# Mutating a nanobody against bis(5'-nucleosyl)-tetraphosphatase

The target is bis(5'-nucleosyl)-tetraphosphatase (symmetrical) from Actinomycetota.

Target sequence: MEGLKRSSMDDVGFIKEKLKTRLTPRHFEHSLGTARTAADMAHAYGLDEEKAYLAGLLHDYAKSMSGAEQLAAAAKFGIEANPVEREAPYLLHSELGACMVKEELGIVDREILDAIAYHTIGSCSMTDFDKIIYIADMIEPGRAYPGLDRLRHMALEGLDEVFREAYAHSLAHLIRARKLIHPITVEVWNRLVAQEHGRLL

Starting nanobody, numbered sequentially along the chain: QVQLQESGGGLVQAGGSLRLSCVASGRTSRKFSMVWFRQAPGKERKFVAAIGKRTTYEAESVKGRFTISRDNAKNTVHLQMNSLKPEDTAVYYCHSNNIKENKSYWGKGTQVTVSS

The two are predicted to dock like this:
Amino acid sequence: MEGLKRSSMDDVGFIKEKLKTRLTPRHFEHSLGTARTAADMAHAYGLDEEKAYLAGLLHDYAKSMSGAEQLAAAAKFGIEANPVEREAPYLLHSELGACMVKEELGIVDREILDAIAYHTIGSCSMTDFDKIIYIADMIEPGRAYPGLDRLRHMALEGLDEVFREAYAHSLAHLIRARKLIHPITVEVWNRLVAQEHGRLL
Amino acid sequence: QVQLQESGGGLVQAGGSLRLSCVASGRTSRKFSMVWFRQAPGKERKFVAAIGKRTTYEAESVKGRFTISRDNAKNTVHLQMNSLKPEDTAVYYCHSNNIKENKSYWGKGTQVTVSS
């Protein structure tokens, strides 16, 4: 049986109740905000609104786990943590979330699973759907940090432009906060810069 | 072709209120996104508020004072502006972008002047 082949309204209700048991109230409200924002962006960009809502709702499924729990779960799913992920286990929650959503909720839609898996670090293989989830996570109405007005405006203008700016914003924050930078982040950023400059390597 | 028309601007004393409207006419989507921008003399055009199908945003500088809302039956978006300050003086524009068709629509603007 494929997991969410029932009525979408019944499935969403069940998923919300599951999320309330997994997430703090604050993380649950953020997930609702991300779901709504992702669906609005999907509408604007001609993508599947129901899938975007669901992916946004589920994106932080593994967020409330401790670092030790995230490392143990990575081992269970056969995910070998690299040195950066061992020092900053929260970087695993997106990939773990995809695995757990598949195992615990029976969701097998690769578009949804990939969007969850890529939402923290990104990937050089991100689709427009993946980018929408990444951006919605950063701009949903409950967020409050400097630079949001610009990102929220840009989200209504063009997807590649807002994704590049959102990614730059995240990287600048990591640098200012003296946080570890995942090796994939360098690859994604370099690709975005090359694309902006006419596809230089 | 979509046309946007702003209304509701004017002169008001600091602390006062105004309600701007943006009416969309022509061949429009019934569930369109709308953005309010403002431009003060000699300044760049700045984001004020946006409304989509499920979400609204107000810029940090106006949060708590301005509220964006929509009347879908009339294809109208409103900007309720309370506790107005002289710094809110600007030409206010409404904007809609149809990304699927790569088309951008702007109104002609409505002047808001807040006296001290």

All structures and binding changes here come from computational prediction, not laboratory measurement.

## p.Lys53Leu and p.Thr55Asp

Q: In the binder's CDR2, Lys53 forms a salt bridge with target Glu49, and Thr55 hydrogen-bonds to target Asp40. Consider p.Lys53Leu with p.Thr55Asp. Does the pair raise, lower, or preserve predicted binding?

A: It lowers it sharply, leaving no reliable bound structure. Losing a positive charge and adding a negative one probably suits this acidic patch poorly.

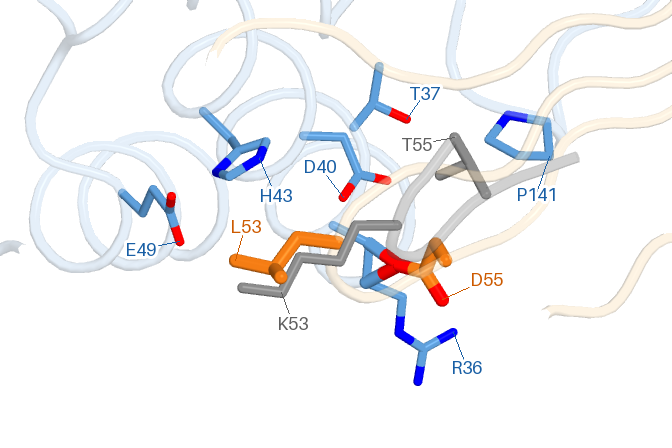
Mutations p.Lys53Leu and p.Thr55Asp, with old side chains gray, new ones orange, and target residues including Asp40 and Glu49 blue. Each close-up shows one of several predicted models, with close polar atoms joined by dashes; the description keeps to bonds found in a majority of the models.

## p.Lys53Arg and p.Tyr57Ser

Q: Binder Lys53 pairs with target Glu49, while binder Tyr57 rests against target Pro141 and Arg152. Would p.Lys53Arg with p.Tyr57Ser help or hurt the modelled interaction?

A: Hurt, badly, and the binder's placement becomes uncertain. Arginine keeps the charge, so the lost ring is the likelier cause, though neither mutation is tested alone.

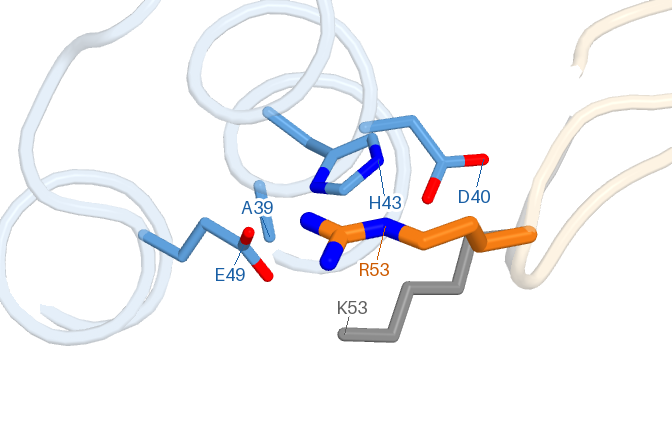
Mutation p.Lys53Arg, laid onto the earlier design's pose, near target Asp40, His43 and Glu49.

## p.Arg30Lys and p.Lys31Tyr

Q: In CDR1, Arg30 has no lasting target contact and Lys31 grazes target His43. What is the expected affinity change for p.Arg30Lys with p.Lys31Tyr?

A: An increase, making this design the current lead. The contacts stay essentially the same and do not explain the gain.

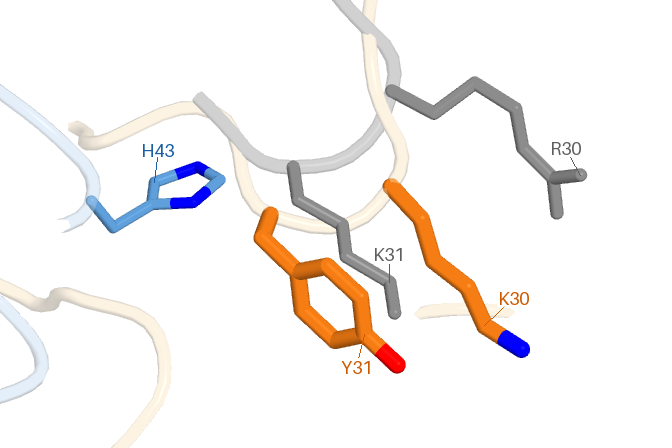
Mutations p.Arg30Lys and p.Lys31Tyr with target His43.

## p.Asn97Lys

Q: In CDR3, Asn97 hydrogen-bonds to the backbone of target Leu156. Is predicted complex formation favoured or disfavoured by p.Asn97Lys?

A: Favoured, and the mutation joins the current lead. Lys97 lies against target Glu157, bonding to its backbone and forming a salt bridge. The complementary charge probably helps.

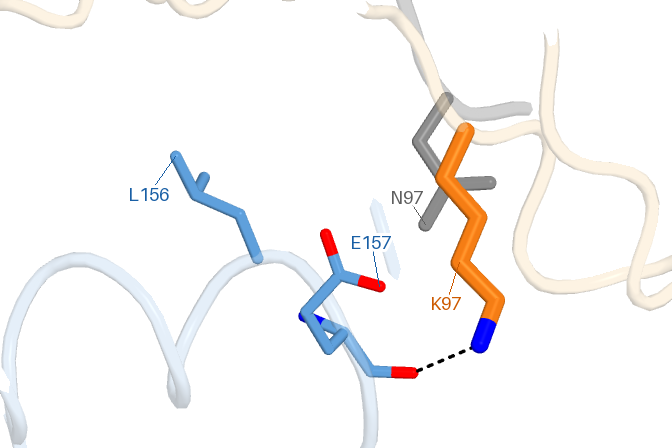
Mutation p.Asn97Lys beside target Leu156 and Glu157.

## p.Ala50Val and p.Arg54Lys

Q: In CDR2, Ala50 brushes target Leu156, and Arg54 forms salt bridges with target Asp40 and Glu49. Does p.Ala50Val with p.Arg54Lys raise, lower, or preserve computed binding?

A: It lowers it greatly. Val50 makes only glancing contact, Lys54 lacks arginine's salt bridges, and binder Lys97 loses its bridge to target Glu157. Lysine's shorter reach may matter, but valine could share the blame.

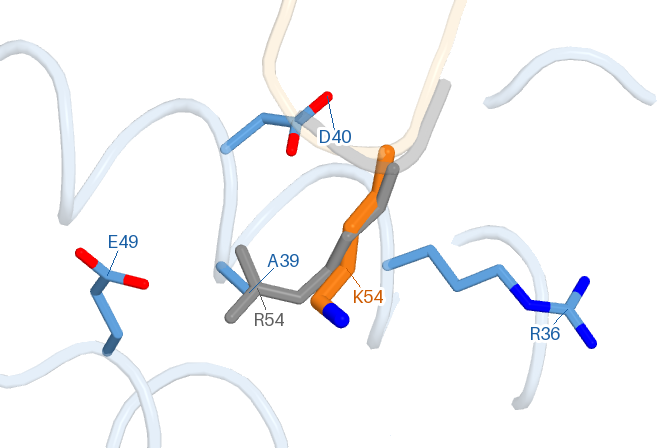
Mutation p.Arg54Lys among target Arg36, Ala39, Asp40 and Glu49.

## p.Thr28Ile

Q: Thr28 in CDR1 makes no consistent contact with the target. Would p.Thr28Ile help or hurt the predicted interaction?

A: Neither, really, so the current lead stands. Isoleucine also finds no partner, apparently sitting too far away to matter.

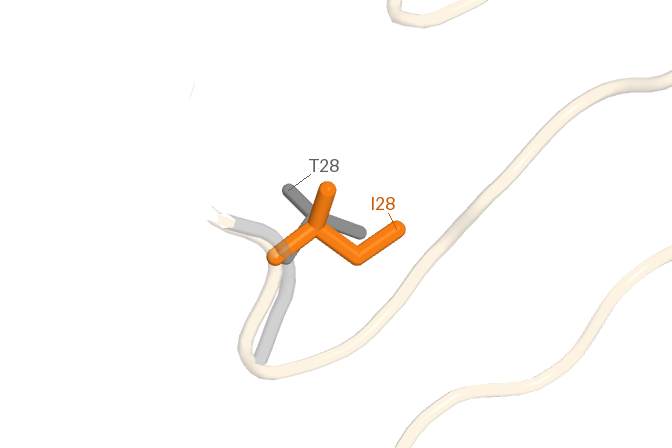
Mutation p.Thr28Ile, with no target residue close enough to draw.

## p.Thr55Tyr and p.Ala59Tyr

Q: Binder Thr55 nestles among target Arg36, Asp40 and Pro141, while binder Ala59 skims target Asp149. What is the expected affinity change for p.Thr55Tyr with p.Ala59Tyr?

A: A large decrease, with no dependable model of the complex. Tyrosine may be too bulky at either or both of these CDR2 positions.

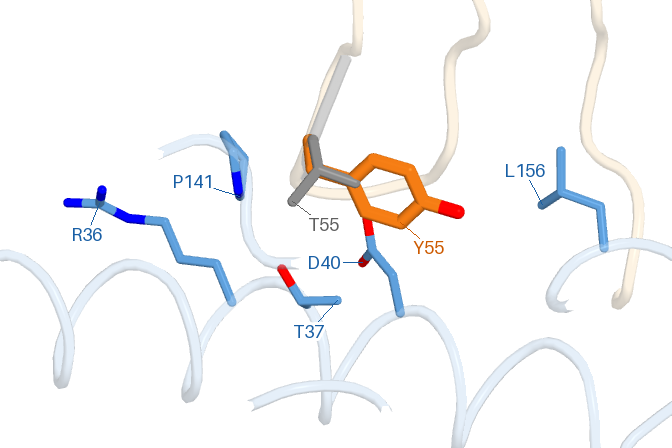
Mutation p.Thr55Tyr near target Arg36, Asp40 and Pro141.

## p.Tyr31His

Q: Binder Tyr31 only just reaches target His43. Is modelled complex formation favoured or disfavoured by p.Tyr31His?

A: Neither, and tyrosine stays. Histidine loses even that faint contact, suggesting it contributes little.

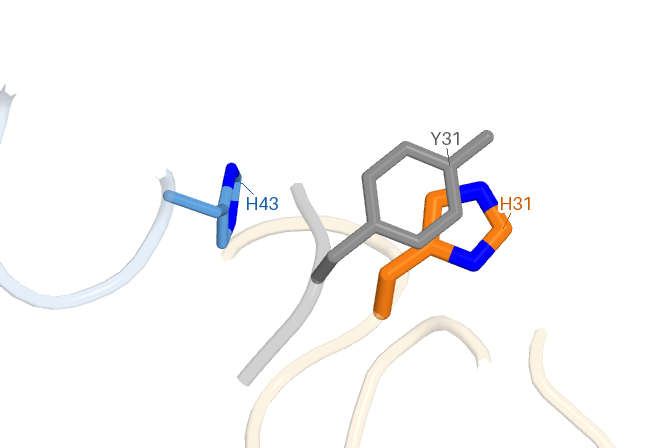
Mutation p.Tyr31His with target His43.

## p.Ile99Arg and p.Lys100Phe

Q: In CDR3, Ile99 leans on target Ala44 and Tyr45, and Lys100 grazes target Gly46. Consider p.Ile99Arg with p.Lys100Phe. Does the pair raise, lower, or preserve predicted binding?

A: It lowers it steeply, and no convincing bound arrangement emerges. A long, charged arginine plausibly fits isoleucine's nonpolar site poorly, although phenylalanine may also contribute.

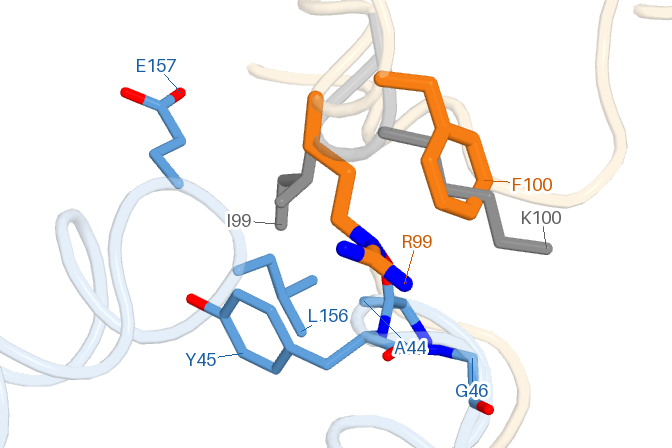
Mutations p.Ile99Arg and p.Lys100Phe near target Ala44, Tyr45 and Gly46.

## p.Thr55Asp

Q: Binder Thr55 hydrogen-bonds to target Asp40 through its side chain and backbone. Would p.Thr55Asp alone help or hurt the computed interaction?

A: Hurt, severely. Even with binder Lys53 intact, the nanobody cannot be placed reliably. Repulsion between the new carboxylate and target Asp40 is the likely reason.

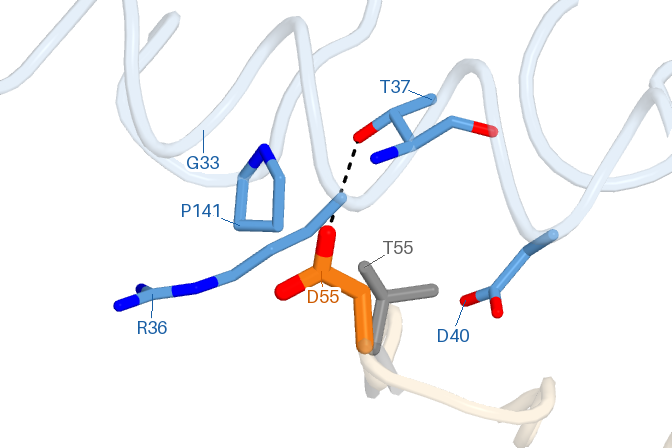
Mutation p.Thr55Asp near target Arg36, Thr37, Asp40 and Pro141.

## p.Arg54Thr

Q: Binder Arg54 lies along target Arg36 and Ala39 and pairs with target Asp40 and Glu49. What is the expected affinity change for p.Arg54Thr?

A: A decrease, so arginine stays. Threonine hydrogen-bonds to target Asp40 but gives up the salt bridges and packing, probably because it is short and neutral.

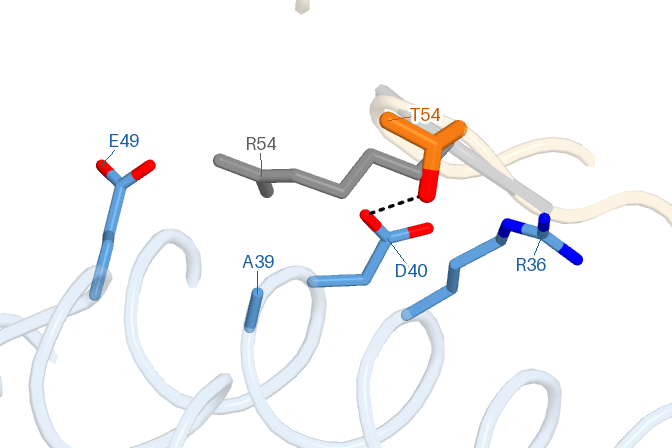
Mutation p.Arg54Thr among target Arg36, Ala39, Asp40 and Glu49.

## p.Gly52Leu and p.Tyr57Phe

Q: In CDR2, Gly52 scarcely meets target Asp40, and Tyr57 rests on target Pro141 and Arg152. Is predicted complex formation favoured or disfavoured by p.Gly52Leu with p.Tyr57Phe?

A: Favoured, and both enter the current lead. Leu52 presses against target Asp40 and Leu156, while Phe57 keeps the ring's contacts and adds target Ile139. Binder Lys30 gains a backbone hydrogen bond to target His43, though binder Arg54 leaves target Arg36 and Ala39. Fuller nonpolar packing may explain the gain, but neither mutation can be credited alone.

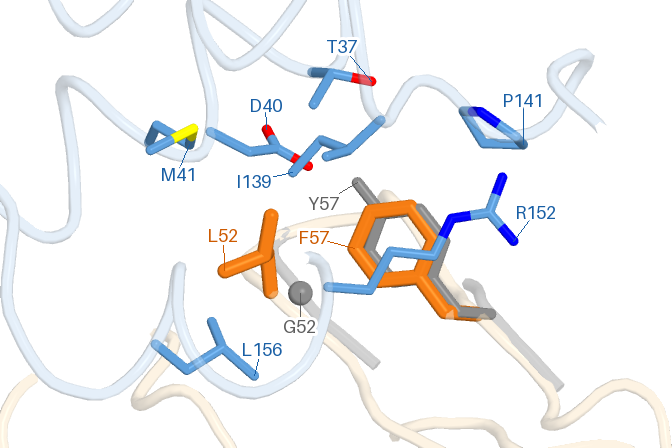
Mutations p.Gly52Leu and p.Tyr57Phe with target Asp40, Ile139, Pro141, Arg152 and Leu156.

## p.Thr55Val

Q: Binder Thr55 now sits against target Asp40 and Pro141, its hydroxyl bonded to the former. Does p.Thr55Val raise, lower, or preserve modelled binding?

A: It preserves it, and the current lead keeps threonine. Valine retains the packing and backbone hydrogen bond and also touches target Arg36. Being small and uncharged seems to matter more than the hydroxyl.

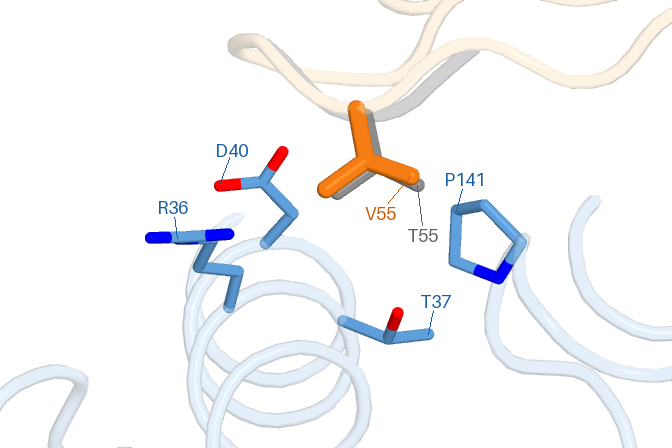
Mutation p.Thr55Val beside target Arg36, Asp40 and Pro141.

## p.Ile99Val and p.Lys100Gln

Q: Binder Ile99 contacts target Ala44, Tyr45 and Leu156, while binder Lys100 brushes target Tyr45 and Gly46. Would p.Ile99Val with p.Lys100Gln help or hurt the predicted interaction?

A: Neither, really, and the pair is not kept. Val99 touches target Tyr45 and Glu157, while Gln100 bonds to the backbone of target Ala44 and rests on target Tyr45. These new contacts may offset the lost packing.

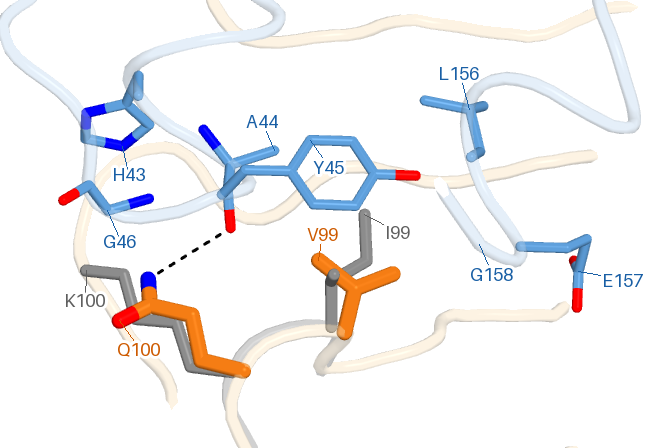
Mutations p.Ile99Val and p.Lys100Gln near target Ala44, Tyr45, Leu156 and Glu157.

## p.Phe57Gln

Q: Binder Phe57 lies against target Ile139, Pro141 and Arg152. What is the expected affinity change for p.Phe57Gln?

A: A large decrease. Of those partners, glutamine keeps only Arg152, and a regained salt bridge from binder Arg54 to target Glu49 does not compensate. A polar amide probably cannot replace the ring on this nonpolar surface.

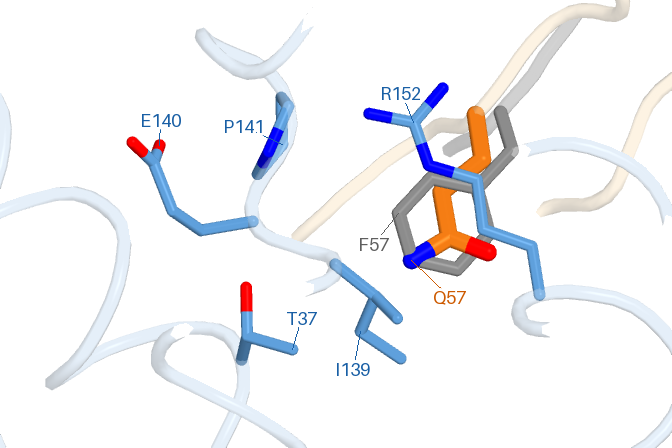
Mutation p.Phe57Gln near target Ile139, Pro141 and Arg152.

## p.Arg30Lys, p.Lys31Tyr, p.Gly52Leu, p.Tyr57Phe and p.Asn97Lys together

The best design carries these mutations and is predicted to bind far better than the starting nanobody.

Final sequence: QVQLQESGGGLVQAGGSLRLSCVASGRTSKYFSMVWFRQAPGKERKFVAAILKRTTFEAESVKGRFTISRDNAKNTVHLQMNSLKPEDTAVYYCHSKNIKENKSYWGKGTQVTVSS

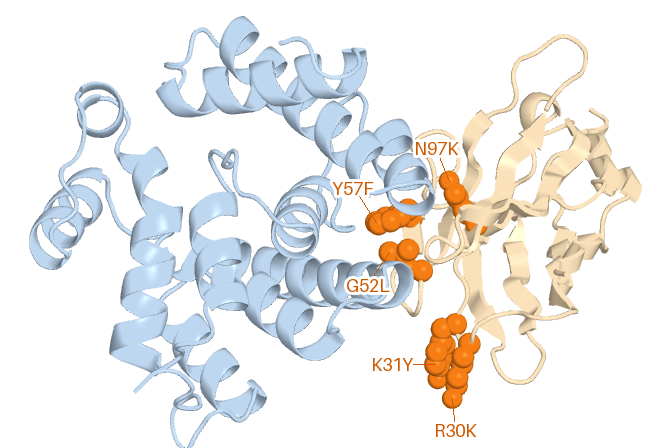
The final complex, with the target pale blue, the binder pale orange, and side chains that differ from the start as orange spheres.

Q: What does this target want from a binder?

A: The predictions favour positive charge facing its acidic residues: binder Lys53 at target Glu49, and binder Lys97 at target Glu157. Arginine fares best among the residues tried at binder position 54, although in the final complex it retains only a backbone hydrogen bond to target Asp40.

They also favour nonpolar packing. Binder position 57 suits an aromatic ring against target Ile139, Pro141 and Arg152, accompanied by binder Leu52 against target Leu156. Binder position 99 suits an aliphatic side chain beside target Tyr45, and position 55 a small, neutral one such as threonine or valine. Framework Phe37 and Phe47 rest on target His153 but remain untested, while binder positions 28 and 31 tolerate the single mutations tried.

The predictions argue against an acid at binder position 55, shortening Arg54, or trading the ring at 57 for a polar side chain. Added bulk at 55 and charge at 99 also look risky, though that evidence comes only from paired mutations.